A nanobody against a peptidase M15A domain

Our target was a peptidase M15A C-terminal domain-containing protein from a hydrothermal vent metagenome. The site was mostly loops, mixing hydrophobic and charged side chains, with a few helical residues.

The target sequence was: MSLIFFKMDEFVCGCGCGRNEIDPGFVAILDKIRTTYYDRPLVVTSGYRCPEWDKKVGGKGNHPTGSAVDMLVSKGTNMYDFTQACFAMGIPRVIVYRDKPHIHIDTVADKPKGVFVL

The starting nanobody was: QVQLQESGGGLVQPGGSLRLSCSASGSISSIYVIGWYRQALGKQRELVANIWNDGDIWYIDSVKGRFTISRDNAKNMVYLQMNSLKPEDTAVYFCNAYEITDSRRKPVEQYWGQGTQVTVSS

Predicted complex (target, then binder):
Amino acid sequence: MSLIFFKMDEFVCGCGCGRNEIDPGFVAILDKIRTTYYDRPLVVTSGYRCPEWDKKVGGKGNHPTGSAVDMLVSKGTNMYDFTQACFAMGIPRVIVYRDKPHIHIDTVADKPKGVFVL
Amino acid sequence: QVQLQESGGGLVQPGGSLRLSCSASGSISSIYVIGWYRQALGKQRELVANIWNDGDIWYIDSVKGRFTISRDNAKNMVYLQMNSLKPEDTAVYFCNAYEITDSRRKPVEQYWGQGTQVTVSS
Repeated sequence: MSLIFFKMDEFVCGCGCGRNEIDPGFVAILDKIRTTYYDRPLVVTSGYRCPEWDKKVGGKGNHPTGSAVDMLVSKGTNMYDFTQACFAMGIPRVIVYRDKPHIHIDTVADKPKGVFVL
Repeated sequence: QVQLQESGGGLVQPGGSLRLSCSASGSISSIYVIGWYRQALGKQRELVANIWNDGDIWYIDSVKGRFTISRDNAKNMVYLQMNSLKPEDTAVYFCNAYEITDSRRKPVEQYWGQGTQVTVSS
């Protein structure tokens, strides 16, 4: 399946190590969200993280699975519409941050479904 | 290709004000989100403020009420008005933009300016 709005290299680990173990199936879900439910630009701020980088930035092991992404989505109406689009595609986990400009979503196995505020 | 150029940095006393400017060499109307990052010596770059093309704005909590981001599409300019400056605001400030290319079919492109130094010291 060809991607319309994302390239795989957008998800490379931000530490500069060059690793990118993002799940292609997860990226396909993101591409479908963008094409069908949230017809607005989506900026990836973090995709795959190697375990060392995830620990350094305070991660909880989600991004190393390749099934998590942080995206720039303004709070309010855009975030409402984006989370609605995520739910339409079956995304089980959404994290909103009080002090960060991005939203986290993931399909990581064996973690509780929900919308979490940190 | 968009080129970004910051200006307005300098040395200021605590409590003082500075206005940073970011000029874009392309049409700013193609910019989806533009904003300001800062990097203090020995620290990671952090996002300070963003303004989206639909007018939505975000600030990091430590600058809320003191900093104001704005854009002037006619002049291809984005501004960061910095009031009540504190020593912890000392950093190199970078303009950053994400451009929407022609295409429902291409990734968003990212651009950085070269940075402008802001120093707040007594």

Every structure and binding effect here came from computation, not measurement. Numbering runs sequentially along each chain, without an antibody scheme. Each round tested swaps on the incumbent, the best binder so far.

We began in CDR1 with tyrosine 32 to methionine, and the complex was predicted to be tighter. The tyrosine had lain against the target's Pro41 and Val43; methionine kept only Pro41. Meanwhile, the binder's Trp52 reached target Val73, its Asp54 took over a hydrogen bond to target Ser74, and its Asp56 bonded instead to the target's Lys75 backbone. Perhaps the flexible side chain let CDR2 settle. Met32 stayed.

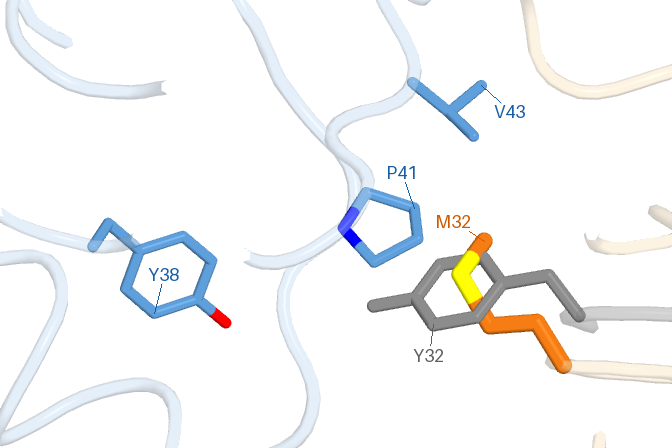
Tyrosine 32 to methionine near target Tyr38, Pro41 and Val43, with the old side chain gray, the new one orange and the target blue. Each close-up shows one of several predicted models, with close polar atoms joined by dashes; the discussion ignores those that don't recur across predictions.

Next, tryptophan 58 to phenylalanine, in CDR2, made predicted binding stronger. The smaller ring kept the target's Lys100 and Pro101 and added Asp99. Target Lys75 gained a salt bridge from binder Asp56 and a hydrogen bond from the binder's Ile57 backbone, suggesting that less bulk allowed a closer fit. Phe58 was carried forward.

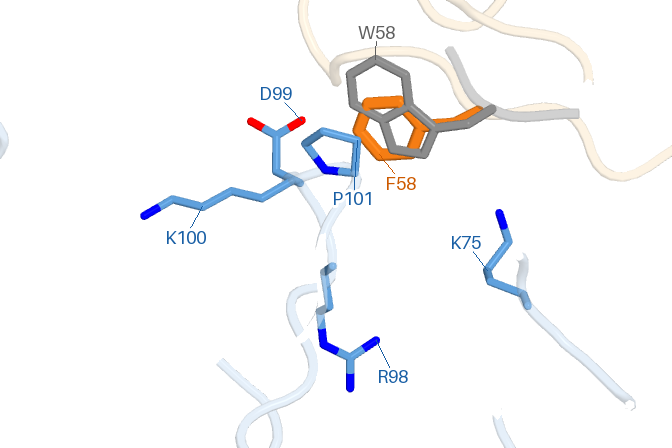
Tryptophan 58 to phenylalanine, with target Lys75, Asp99, Lys100 and Pro101.

Arginine 105 to glycine with proline 107 to alanine, both in CDR3, gave a large predicted loss of affinity. Neither original residue had much target contact, yet the variant had no reliable pose. Adding glycine and removing proline may have left the loop too floppy.

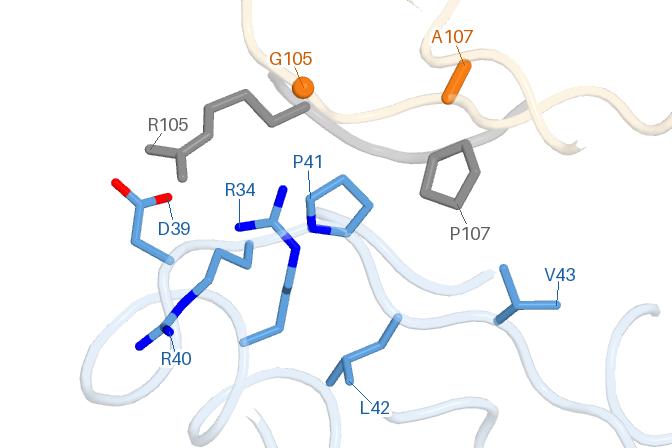
Arginine 105 to glycine and proline 107 to alanine, with target Asp39, Arg40 and Pro41.

With aspartate 56 to serine and tyrosine 59 to methionine, both in CDR2, the incumbent was expected to remain the better binder. Short, neutral serine only grazed the target's Ser74 and Lys75, giving up the salt bridge and hydrogen bond, and neighbouring hydrogen bonds went too. Position 59 merely brushed target Asp99 either way, so the serine was the likelier cause.

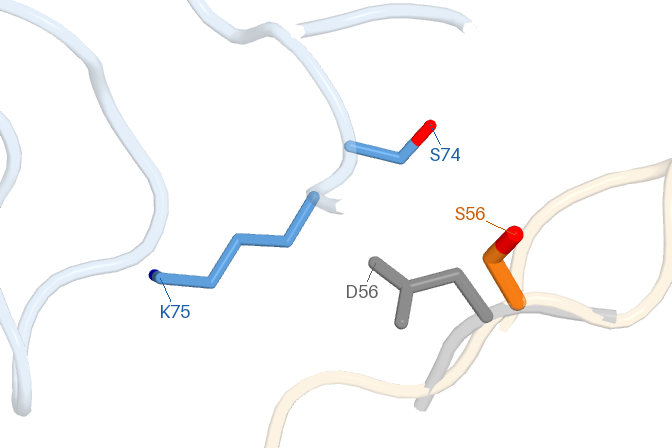
Aspartate 56 to serine, with target Ser74 and Lys75.

Where isoleucine 31 to phenylalanine in CDR1 joined glutamine 110 to alanine in CDR3, modelled affinity climbed. Neither position held a steady contact before or after, so the explanation was unclear. The pose shifted, bringing binder Arg105 onto the target's Ile4 and Phe5, while binder Tyr98 left target Leu72 and the Ile57 backbone bond was lost. Both swaps were kept.

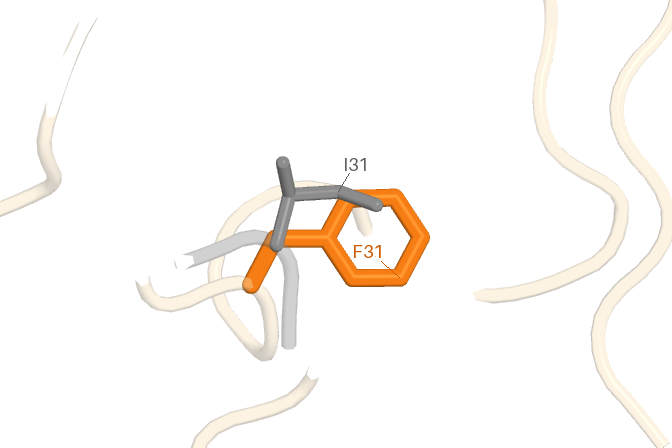
Isoleucine 31 to phenylalanine, with no target residue near enough to draw.

The variant with aspartate 56 to leucine and phenylalanine 58 to tyrosine was predicted to be a far weaker binder. It could not be placed with confidence. Leucine cannot pair with the target's Lys75, and tyrosine's hydroxyl might have crowded the target's Asp99 to Pro101 loop; either could have mattered.

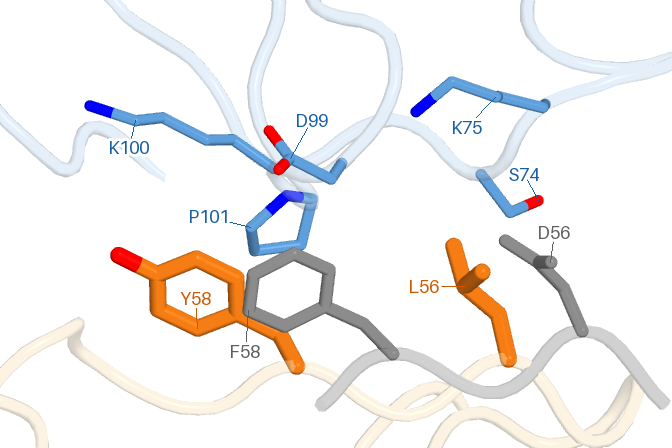
Aspartate 56 to leucine and phenylalanine 58 to tyrosine, with target Ser74, Lys75 and Asp99 to Pro101.

With lysine 106 to arginine and proline 107 to arginine, the complex was computed to be much looser. Lysine had only skimmed the target, but proline now rested on its Phe5, Phe6 and Lys7. No dependable pose emerged, perhaps because a long cation suited that partly aromatic, partly positive patch poorly.

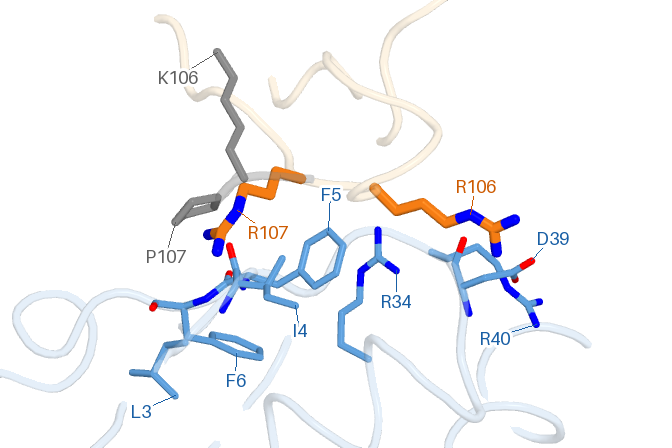
Lysine 106 and proline 107, each to arginine, overlaid on the earlier pose near target Ile4, Phe5 and Phe6.

Aspartate 56 to serine, this time with arginine 105 to glutamine, made predicted binding far weaker. Serine again gave up the bonds to target Lys75, and glutamine scarcely reached target Ile4 and Phe5. Binder Arg104 picked up that phenylalanine and a salt bridge to target Asp39, apparently too little to offset loosening two separate patches.

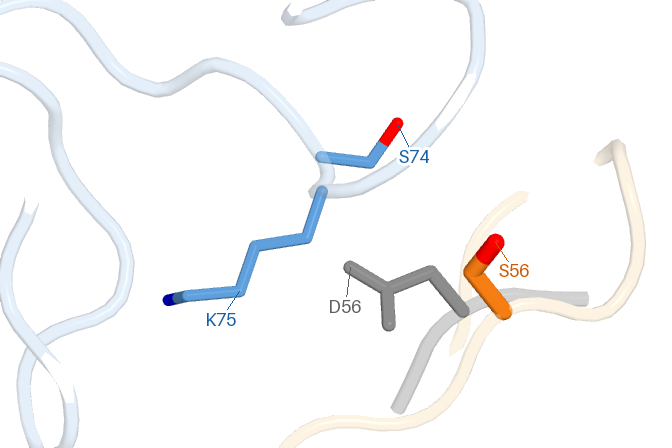
Aspartate 56 to serine, beside target Ser74 and Lys75.

Tyrosine 98 to asparagine, in CDR3, brought a steep predicted loss. The ring had covered the target's Val43, and the variant found no convincing pose. A small polar amide was presumably poor cover for a hydrophobic surface.

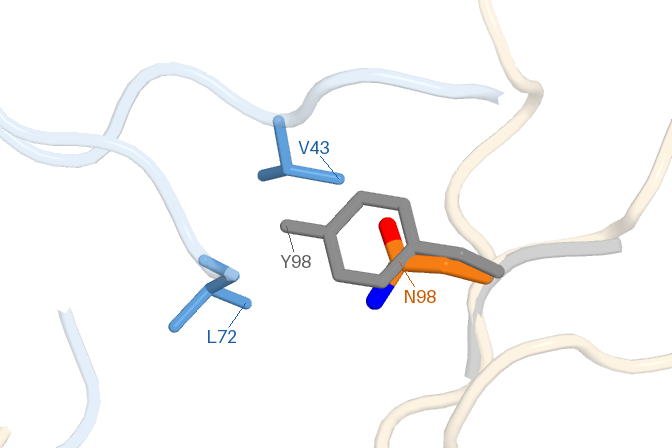
Tyrosine 98 to asparagine, overlaid on the earlier pose near target Val43 and Leu72.

Against tyrosine 98 to arginine, the incumbent was expected to be much the better binder. Again the pose was uncertain. Length evidently could not replace the ring, and a charge beside target Val43 was probably costly.

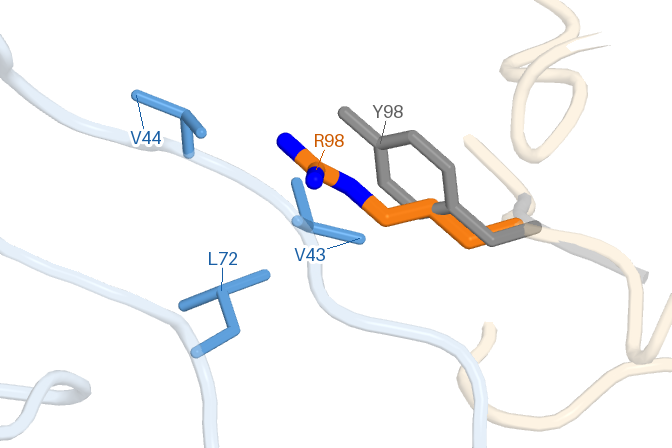
Tyrosine 98 to arginine, overlaid on the earlier pose near target Val43, Val44 and Leu72.

Where aspartate 102 to glutamate accompanied arginine 105 to serine, both in CDR3, modelled affinity fell sharply. The aspartate had only brushed target Asp39, while arginine's long chain had lain on target Ile4 and Phe5. Serine probably could not span that gap, though with two swaps and no trustworthy pose, blame stayed unassigned.

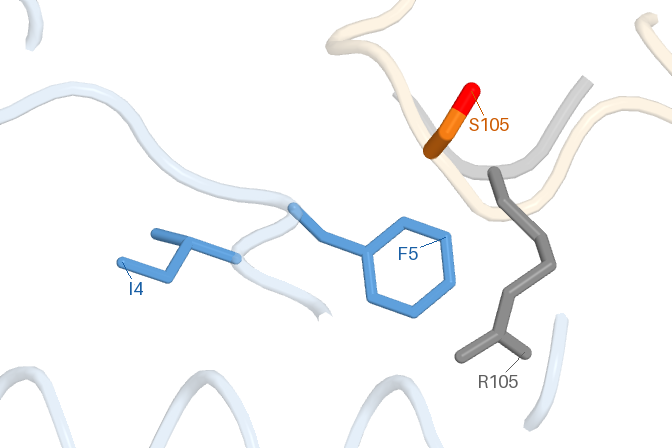
Arginine 105 to serine, with target Ile4 and Phe5.

As a variant of the incumbent, aspartate 56 to tyrosine was a far weaker binder in the prediction. The ring still touched the target's Ser74 and Lys75, but without the hydrogen bond or salt bridge. Although packing grew at target Val43 and Leu72, CDR3 lost hold of target Ile4 and Phe5. Bulk seemed no substitute for charge.

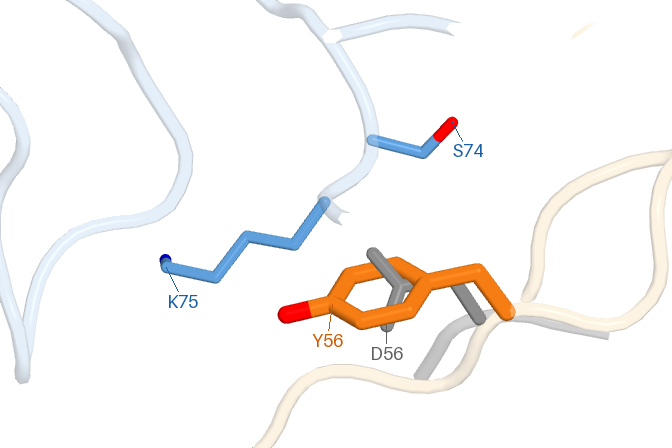
Aspartate 56 to tyrosine, with target Ser74 and Lys75.

The complex bearing aspartate 102 to alanine was predicted to be looser. Only a glancing contact with target Asp39 disappeared, which hardly explained it. The acid may have been attracted to the target's nearby Arg34.

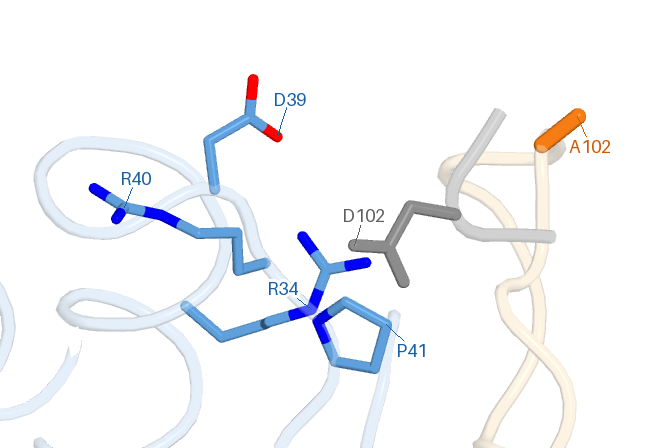
Aspartate 102 to alanine, with target Arg34, Asp39 and Arg40.

Asparagine 53 to aspartate in CDR2, with isoleucine 100 to leucine in CDR3, made computed binding stronger. Neither old residue had a steady contact. The new aspartate formed a salt bridge with the target's Arg40, which binder Met32 now also leaned on, while leucine grazed target Arg40 and Pro41. This pair became part of the incumbent.

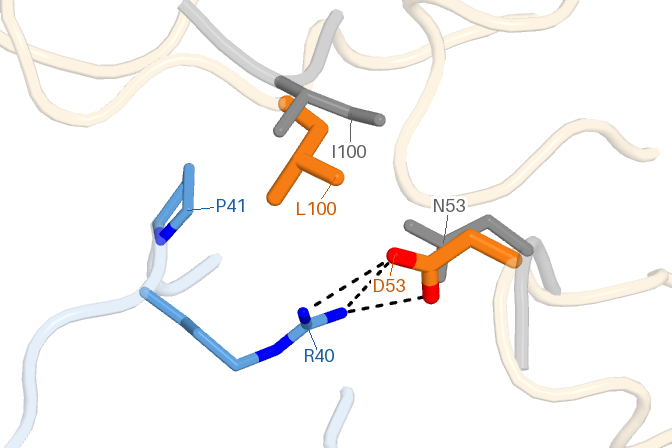
Asparagine 53 to aspartate and isoleucine 100 to leucine, with target Arg40 and Pro41.

Phenylalanine 58 to leucine with valine 108 to threonine, in CDR3, gave a large predicted loss. Leucine no longer reached the target's Pro101, and threonine kept target Pro41 and Val43 but brought a hydroxyl to that hydrophobic pair. Contacts from binder Met32 and Arg105 also fell away, despite new ones at target Leu72 and Glu10. Either swap could have been responsible.

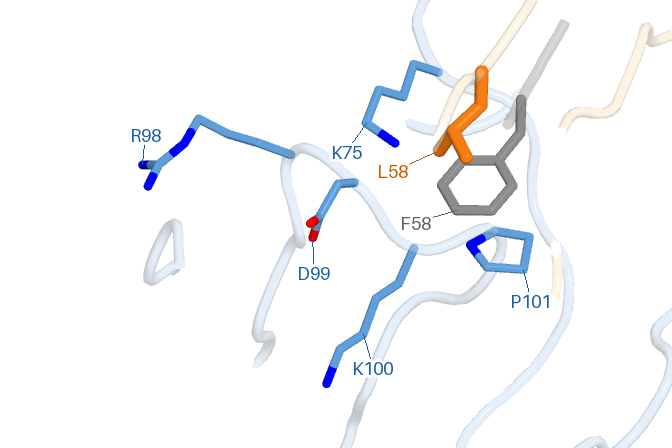
Phenylalanine 58 to leucine, with target Asp99, Lys100 and Pro101.

Faced with aspartate 53 to serine, the incumbent was expected to stay ahead. The salt bridge to target Arg40 vanished, along with binder Met32's contact there. This single swap argued that the acid mattered in its own right.

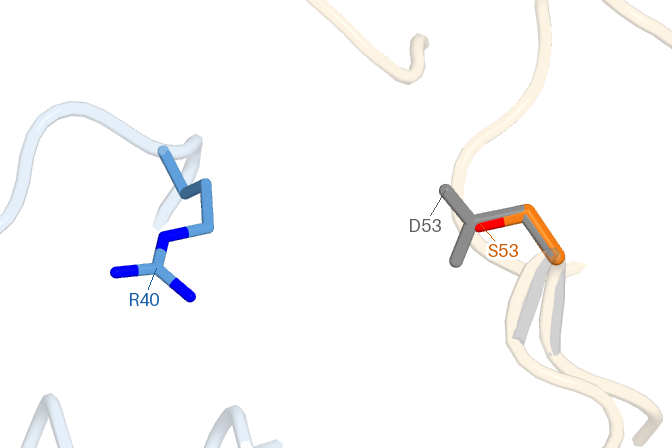
Aspartate 53 to serine, with target Arg40.

With leucine 100 to threonine, modelled affinity was roughly preserved. Leucine had skimmed target Arg40 and Pro41, and threonine skimmed only Pro41, so there seemed little to lose. The incumbent kept its leucine.

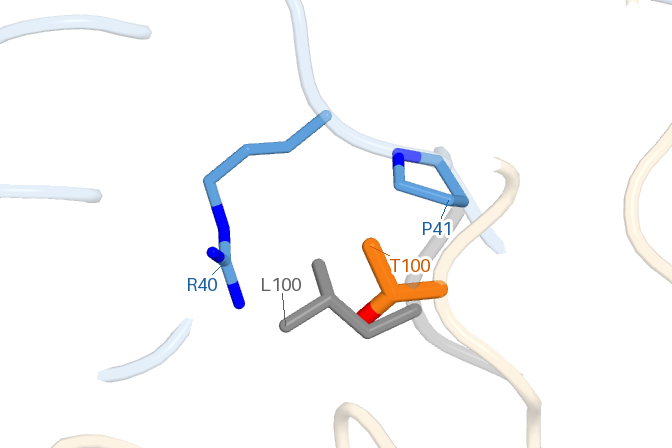
Leucine 100 to threonine, with target Arg40 and Pro41.

The proline 107 to serine variant was a weaker predicted binder. Proline's seat on the target's Phe5, Phe6 and Lys7 dwindled to a light touch on Phe5, and binder Arg105 and Met32 also lost contacts. The ring may have supplied both nonpolar surface and stiffness.

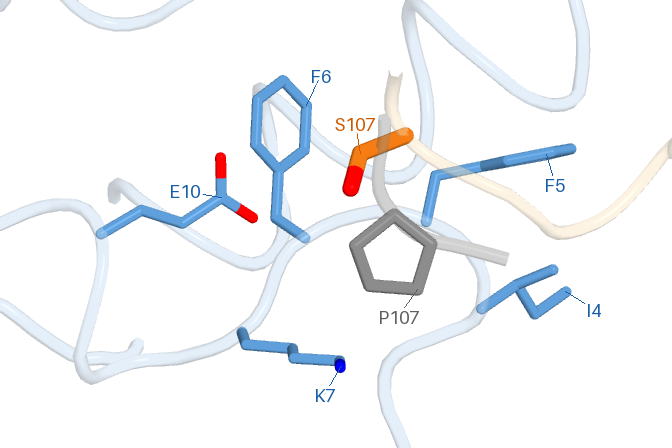
Proline 107 to serine, with target Phe5, Phe6 and Lys7.

With proline 107 to valine, the complex was predicted to be looser. Valine sat against target Lys7 and Glu10, away from both phenylalanines, and binder Arg105 lost target Ile4. Hydrophobicity alone apparently could not replace proline's shape.

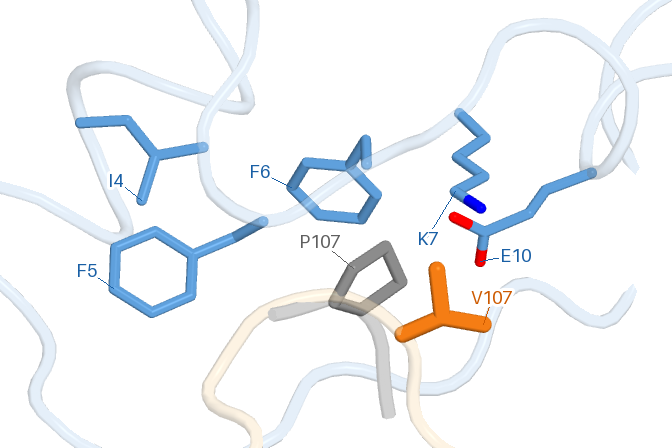
Proline 107 to valine, with target Phe5, Phe6, Lys7 and Glu10.

The best design overall carried Phe31, Met32, Asp53, Phe58, Leu100 and Ala110. It had a confidently modelled interface and was predicted to bind far better than the start.

Its sequence was: QVQLQESGGGLVQPGGSLRLSCSASGSISSFMVIGWYRQALGKQRELVANIWDDGDIFYIDSVKGRFTISRDNAKNMVYLQMNSLKPEDTAVYFCNAYELTDSRRKPVEAYWGQGTQVTVSS

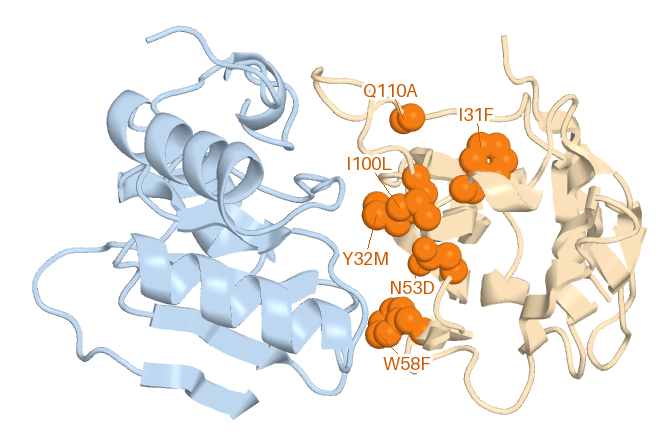
The final complex, with the target pale blue, the binder pale orange and the changed side chains as orange spheres.

So what did this target want? The predictions favored acids at binder positions 53 and 56, facing the target's Arg40 and Lys75, and at 102, which paired with target Arg34 in the final model. They favored methionine over tyrosine at 32, phenylalanine at 58 against the target's Asp99 to Pro101 loop, and tyrosine at 98 over target Val43. Proline at 107 suited the target's Phe5 to Lys7 stretch, probably helped by a long arginine at 105, though that was never changed alone. Binder Trp52 and Asp54, beside target Ser74, contributed contacts but went untested, while position 100 tolerated threonine.

The predictions argued against neutralizing those acids, putting a polar or charged residue in place of the binder's Tyr98, or removing the proline from its CDR3.